Interviewer: What surface of the target does the binder cover?

Designer: The target is a DksA C4-type domain-containing protein from Alcaligenaceae. A 75-residue minibinder lays two helices across its N-terminal helix, a following loop and a pair of strands rich in basic residues. All structures here are computed, and every effect on binding is judged from a prediction model's assessment of the interface, without measurement.

Interviewer: The target sequence is: MTEARARLDFLTVTYPRLFPVGPLAWGFEHGDGWTELIATLCERLNTILEADSDARFGVRQVKEKFGALRFYYELKQARDDTVRLIRQAVDLAETASASVCESCGRPSQMRRDDGWYTTRCELCYPNPA

The starting binder is: NEEEKQRLFKEYEYYIQGNRPVHKKYSPLKDRLYDDGDKLSPEEKAQIEKDLKIYEEAMQPSVQKQGEILIKLFG

Co-folded model of the target and the binder:
């Protein structure tokens, strides 16, 4: 068992308002390198929601698709400014993920090769001989 | 103390692996719903949402155990 994966999953305990039913049963469906990106997003979302006590939020799926983060959530009973701030925060994190190695978190860039997308640095995904 | 930490990691892995068969069934349904939901008929969408709820409820006891272990490790 990797400690890094468990620390990522611990974000679901750290931010109970984002994960109202507890840990994601399916987990985070991406590499461990985006842990700090997710943690930063979670803290920003939590701060936004603290300003709107009636809002009900829940993460639905967090995964990699086409080399970038996809962060799906449900939001109900939120003010219009809360809705916009959450959308902006998620959009920024998803955009930033294309510059962060999915495996280790170092600066990287998205690679498009053979119709396949990945954002992993040379150290974590070296070209095979 | 290091022995206890390693035991907790093994227990955590046990619950994660136990959910793998259910995850294989419902992960593609989540992909269809969230990535391609605008291409689904209302009937297809409603059926997928119903199935997802059943799988989520089936996993809830394991999810609760996972959270308890994470608190012991890092709380």
């Amino acid at each position: 068992m990797t400690e890094a994966r468990a620390r990522l999953d611990f974000l679901t305990v750290t931010y109970p308002r984002l994960f109202p039913v507890g840990p994601l049963a399916w987990g985070f469906e991406h590499g461990d390198g985006w842990t700090e990106l997710i943690a930063t997003l979670c803290e920003r979302l939590n701060t936004i929601l603290e300003a709107d006590s009636d809002a009900r939020f829940g993460v639905r799926q967090v995964k990699e698709k086409f080399g970038a983060l996809r962060f799906y959530y449900e939001l109900k009973q939120a003010r219009d400014d809360t809705v916009r701030l959450i959308r902006q925060a998620v959009d920024l994190a998803e955009t930033a993920s294309a510059s962060v190695c999915e495996s280790c978190g170092r600066p990287s860039q998205m690679r498009r090769d053979d119709g396949w997308y990945t954002t992993r640095c040379e150290l974590c995904y070296p070209n095979p001989a | 103390n290091e022995e206890e930490k390693q035991r907790l990691f093994k227990e955590y892995e046990y619950y994660i692996q136990g959910n793998r068969p259910v995850h294989k069934k419902y992960s593609p349904l989540k992909d269809r719903l969230y990535d391609d939901g605008d291409k689904l008929s209302p009937e297809e969408k409603a059926q997928i949402e119903k199935d997802l709820k059943i799988y989520e409820e089936a996993m809830q006891p394991s999810v609760q155990k996972q959270g308890e272990i994470l608190i012991k490790l890092f709380g």

That binder is the first incumbent, the design each variant builds on and competes with. How does F9Y+Y26L+D35I do?

Designer: Binder F9 rests on target E3 and A6, and Y26 grazes target A25 and W26. Binder D35 pairs with target K63 and K65 and hydrogen-bonds to Y72. The variant ranks worse. The new tyrosine keeps only E3, the leucine meets W26, and the isoleucine lies against K63 and Y72. Removing an acid beside two lysines is a plausible cost.

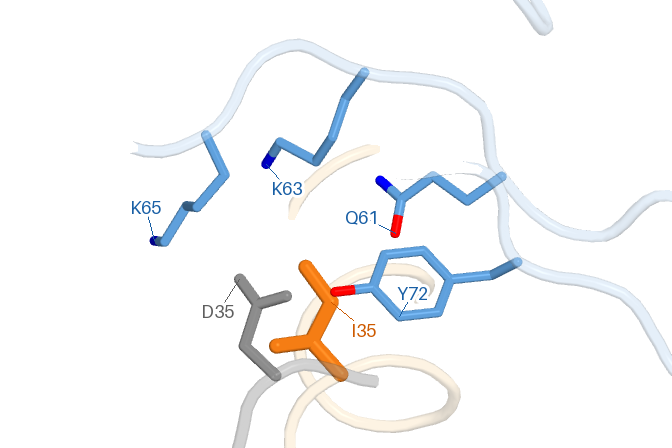
Binder D35I is shown with the old side chain gray, the new one orange, and target Q61, K63, K65 and Y72 blue. Dashes in these pictures mark polar contacts in a single prediction; the text counts only contacts that most of the models share.

Interviewer: What about F9I+N19T?

Designer: Binder F9 sits on target E3 and A6, while N19 brushes target A25. The ranking hardly moves, so the incumbent stays. The isoleucine only skims target M1, and the threonine still brushes A25. Position 9 apparently can do without a ring.

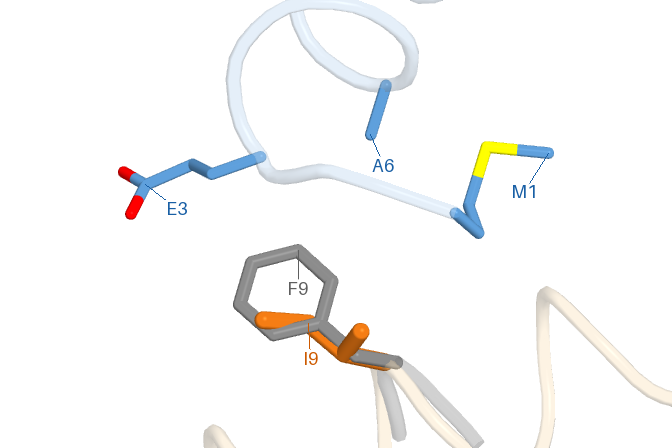
Binder F9I appears with target M1, E3 and A6.

Interviewer: And N19Y+S27E+F74A?

Designer: Binder N19 lightly touches target A25, S27 hydrogen-bonds to target E29, and F74 nestles among target E3, A6, R7 and F10. This comes out far behind in the prediction, with no reliable placement. Alanine may leave a hollow, or glutamate may repel E29, but the effects cannot be separated.

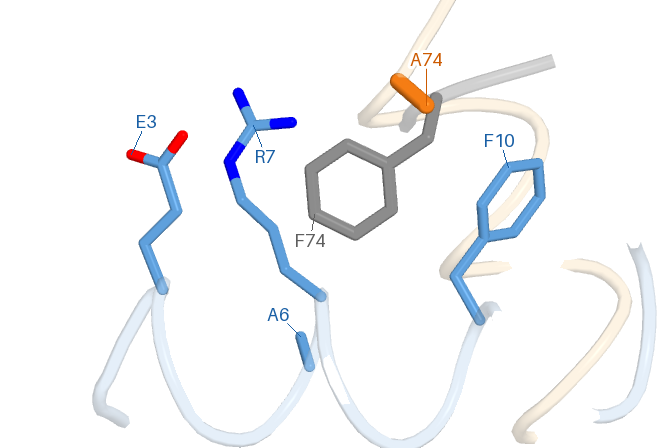
Binder F74A, overlaid on the incumbent's pose, faces target E3, A6, R7 and F10.

Interviewer: Where does F9L+H23Y land?

Designer: Binder F9 covers target E3 and A6, and H23 leans on target W26. The pair ranks better and becomes the incumbent. The leucine contacts target T2 and E3, while the tyrosine keeps W26 and hydrogen-bonds to target E29 and Q61. A ring with a polar tip seems suited to this mixed surface, though either substitution could contribute.

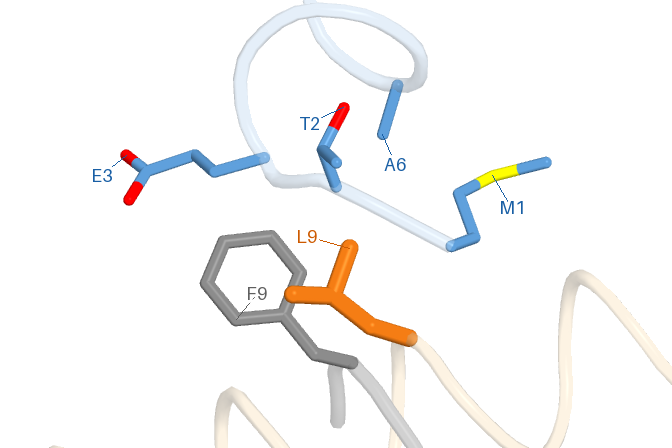
Binder F9L is drawn beside target M1, T2, E3 and A6.

Interviewer: What happens with K5Y+Y34S+F74H?

Designer: Binder K5 forms a salt bridge with target E3, Y34 lies on target Y72, and F74 sits against the target helix. The variant ranks far worse, and its docking is uncertain. Losing a charge pair and a ring while making position 74 more polar may weaken several places at once.

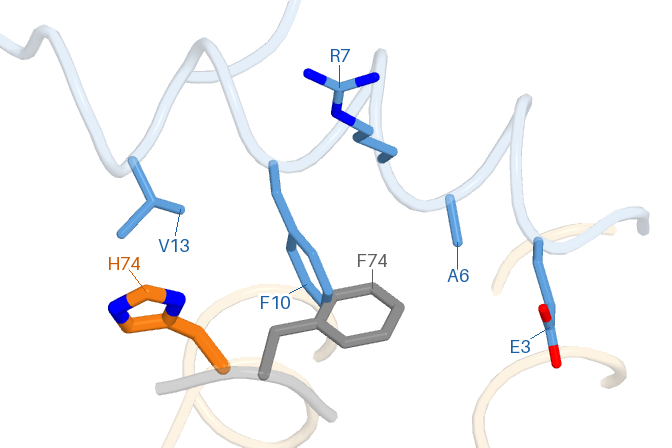
Binder F74H is shown near target E3, A6, R7, F10 and V13.

Interviewer: How about Y12I+K30Q+D35E?

Designer: Binder Y12 touches target M1 and hydrogen-bonds to D9, while binder K30 sits close to the like-charged target R60. Binder D35 bonds to target K65, R70 and Y72. This set comes out ahead and is carried forward. The isoleucine retains only M1, the glutamine rests on Y72, and the glutamate holds R70 and Y72. Relief of repulsion at R60 is a likely contributor, though it is not isolated.

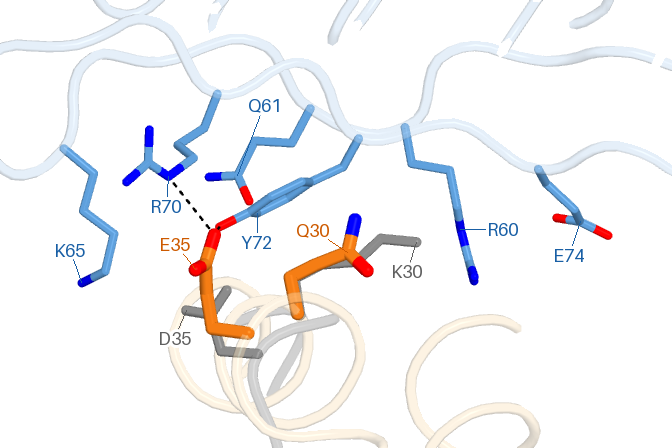
Binder D35E+K30Q appears with target R60, Q61, K65, R70 and Y72.

Interviewer: What does E13D+E35D do?

Designer: Binder E13 hydrogen-bonds to the backbone of target M1, and E35 engages target R70 and Y72. The prediction is about level, and the incumbent remains. Binder D13 only grazes M1, while D35 keeps the Y72 bond and pairs with target K65. With several basic partners nearby, either acid seems to serve at 35.

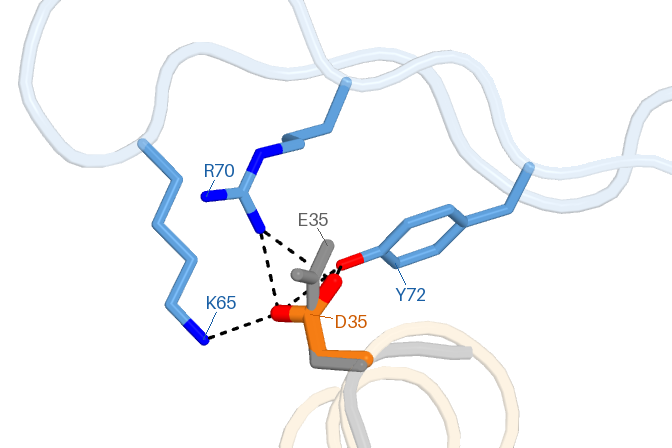
Binder E35D is drawn with target K65, R70 and Y72.

Interviewer: And S27Y+F74W?

Designer: Binder S27 now hydrogen-bonds to target Q61 and K63, and F74 contacts target E3, A6, R7 and F10. The variant falls far behind. No dependable arrangement emerges, so crowding by one or both larger rings is only an inference.

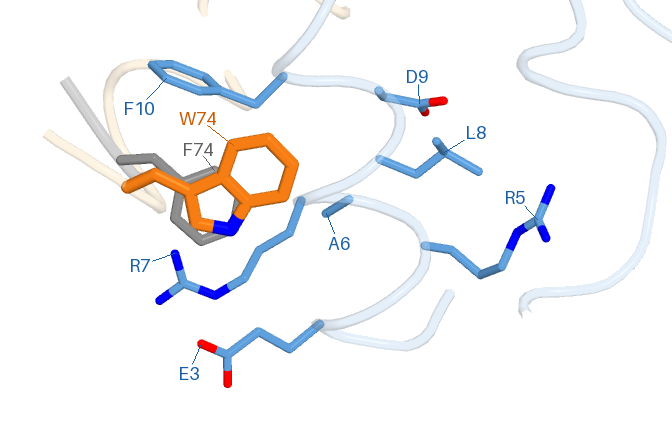
Binder F74W, overlaid on the incumbent's pose, is shown with target E3, A6, R7 and F10 and their neighbors.

Interviewer: What about S27Q+F74M at those same positions?

Designer: Again the serine starts out bonded to target Q61 and K63, and the phenylalanine lies along the target helix. This ranks far worse too. The glutamine keeps only Q61, the methionine keeps only target F10, and binder E13 leaves target M1. A flexible chain probably cannot cover the helix as a flat ring does, although the glutamine may share the blame.

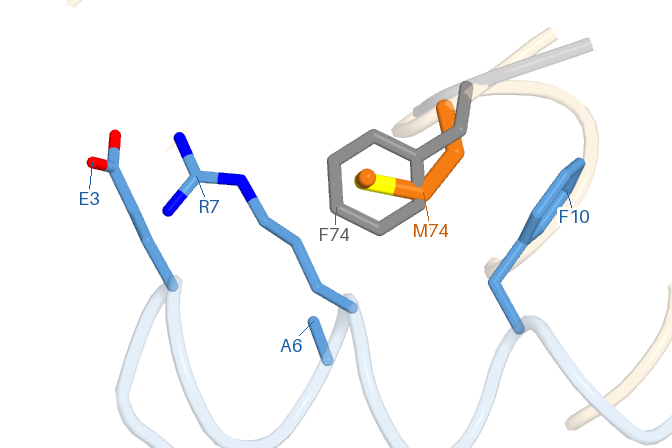
Binder F74M appears beside target E3, A6, R7 and F10.

Interviewer: How does L9A+Q66F+F74L fare?

Designer: Binder L9 touches target T2 and E3, Q66 rests on target P23, and F74 occupies its usual site on the target helix. The set comes out far behind, without a trustworthy pose. Hydrophobicity alone may be insufficient at 74, but the other substitutions cloud that reading.

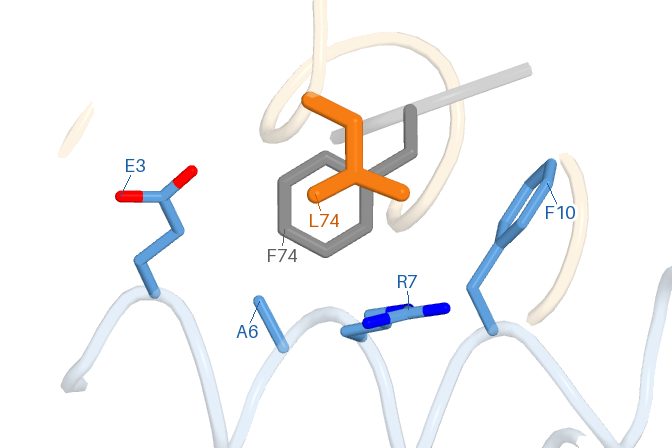
Binder F74L is shown with target E3, A6, R7 and F10.

Interviewer: What comes of E13S+E35G?

Designer: Binder E13 bonds to the backbone of target M1, and E35 to target R70 and Y72. The variant ranks worse. Serine preserves the backbone bond, but glycine scarcely reaches Y72 and has no charge to offer R70. The missing acid is a likely cause, consistent with the D35I variant, and glycine may also loosen the binder's helix.

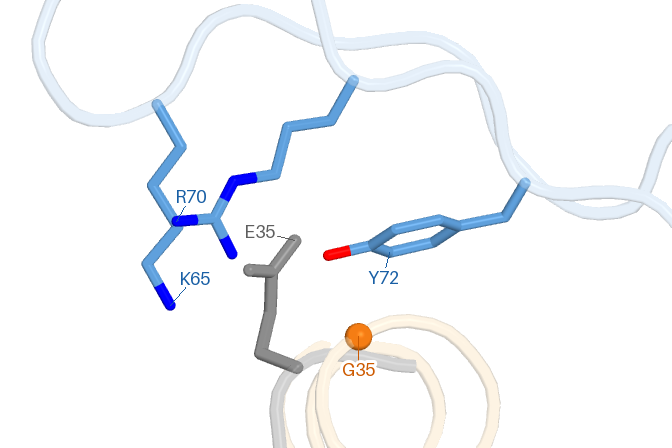
Binder E35G is drawn near target K65, R70 and Y72.

Interviewer: And L70A+F74E?

Designer: Binder L70 fits among target A6, D9, F10, V13 and P23, with F74 beside it on target E3, A6, R7 and F10. The prediction puts this far behind. The alanine makes only glancing contacts, the glutamate keeps just F10, and binder I12 and E13 lose contacts with target M1. Stripping nonpolar bulk from adjacent helical turns probably undermines this whole end.

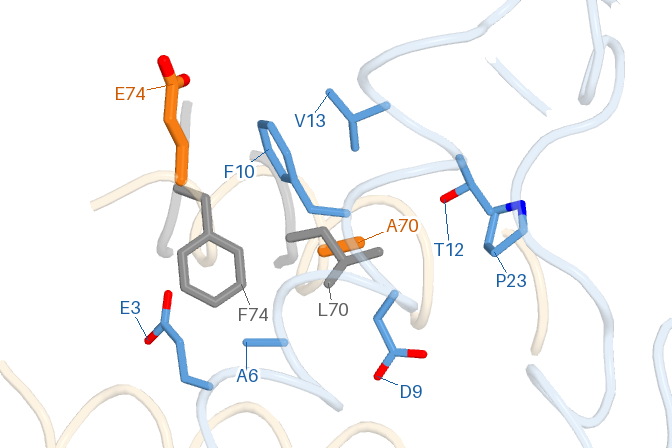
Binder L70A+F74E appears with target E3, A6, D9, F10, V13 and P23.

Interviewer: Where does I12Y+Q30I rank?

Designer: Binder I12 touches target M1, and Q30 touches target Y72. It ranks better and takes over as incumbent. The restored tyrosine regains its hydrogen bond to target D9, and the isoleucine spans target R60, Q61 and Y72. Those polar residues also have carbon-rich surfaces that plausibly suit a nonpolar neighbor. Either substitution, or both, could explain the gain.

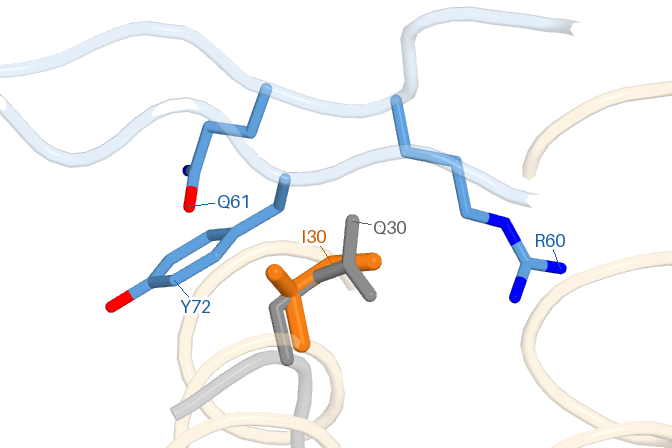
Binder Q30I is shown beside target R60, Q61 and Y72.

Interviewer: What about E13D+R20M?

Designer: Binder E13 bonds to the backbone of target M1, and R20 lies against target W26. The two designs rank about the same, so neither substitution is kept. The aspartate touches M1 without the bond, and the methionine only skims W26. Both original interactions look dispensable.

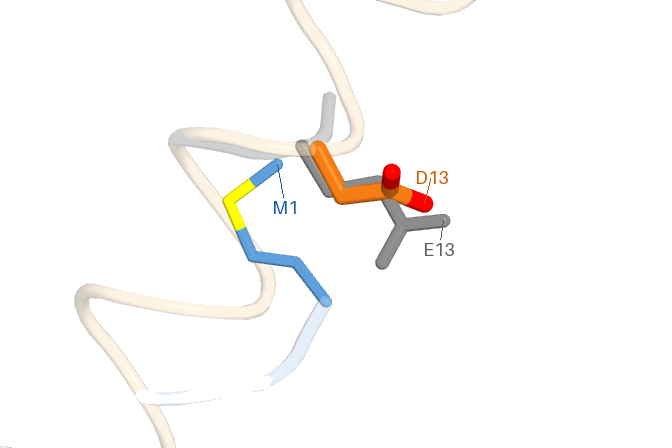
Binder E13D is drawn with target M1.

Interviewer: How does L9A+L70F compare?

Designer: Binder L9 meets target T2 and E3, while L70 sits between the target helix and P23. It ranks far worse, and the binder has no well-defined position. A rigid ring may not fit the leucine's space, though trimming position 9 could also matter.

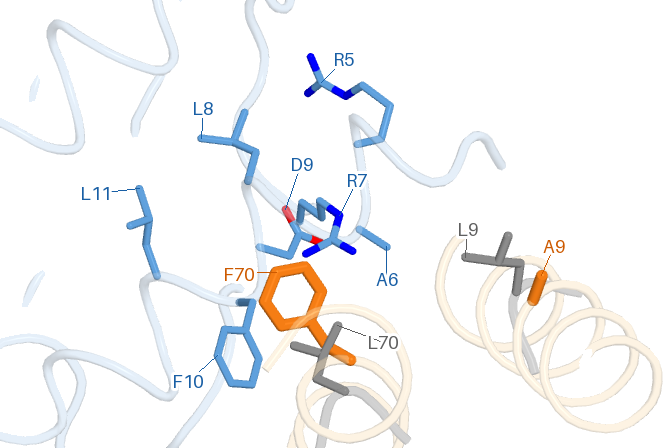
Binder L70F+L9A, overlaid on the incumbent's pose, faces target R5 through L11.

Interviewer: And Y26A+F74V?

Designer: Binder Y26 just brushes target R60, whereas F74 contacts target E3, A6, R7 and F10. This comes out far behind. The alanine has no consistent partner, the valine reaches only F10, and binder L9 loses target T2 and E3. Lost coverage at 74 seems the likelier cause, although Y26 might support the binder's own fold.

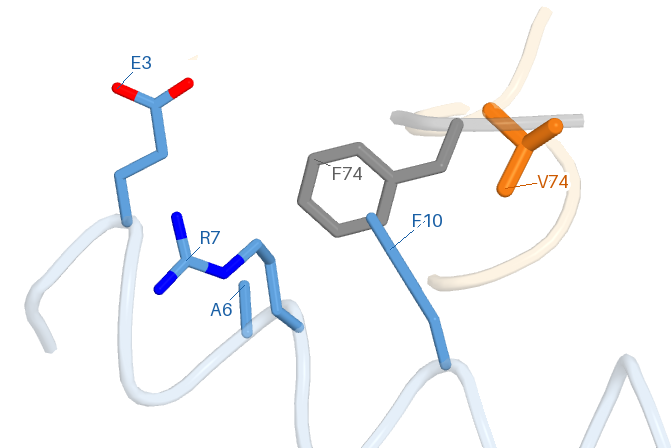
Binder F74V appears with target E3, A6, R7 and F10.

Interviewer: What happens with L9M+M59V+L70W?

Designer: Binder L9 touches target T2 and E3, M59 touches target A25, and L70 contacts target A6, D9, F10, V13 and P23. The variant ranks far worse. The new methionine makes no lasting contact, the valine keeps A25, and the tryptophan retains only D9 and F10. A larger residue reaching less of the site suggests it cannot settle in, which would also fit the L70F variant.

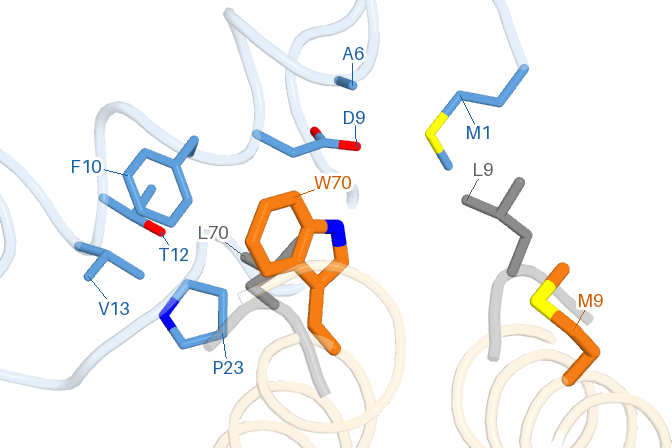
Binder L70W+L9M is shown with target M1, A6, D9, F10, V13 and P23.

Interviewer: Which design ranks best overall?

Designer: The one carrying F9L+H23Y+K30I+D35E relative to the start. It ranks far better than the starting binder, and its interface is predicted with confidence.

Its sequence is: NEEEKQRLLKEYEYYIQGNRPVYKKYSPLIDRLYEDGDKLSPEEKAQIEKDLKIYEEAMQPSVQKQGEILIKLFG

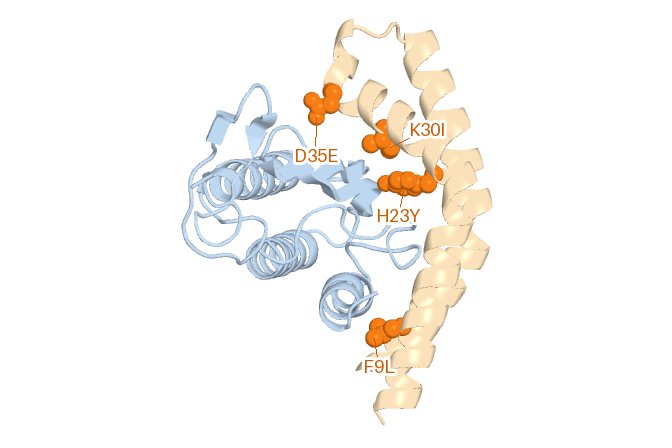
The whole complex shows the target in pale blue and the binder in pale orange, with side chains that differ from the start as orange spheres.

Interviewer: So what does this target want from a binder?

Designer: The substitutions come in groups, so preferences at single positions are inferences. Against the target helix, the predictions favor leucine at binder position 70 and phenylalanine at 74. Every variant altering either ranks far worse, whether the replacement is smaller, larger or more polar, so shape seems to matter alongside hydrophobicity.

At the target loop, they favor tyrosine at binder position 23, with its ring on target W26 and hydrogen bonds to E29 and Q61. Over the strands, they favor isoleucine at binder position 30 and either acid at 35, near target K65, R70 and Y72. A small polar residue at binder position 27 and a tyrosine at 12 are reasonable to retain on weaker evidence, while 9, 13, 19 and 20 tolerate some change.

The predictions argue against a positive charge beside target R60, removing the acid at binder position 35, and resizing binder L70 or F74.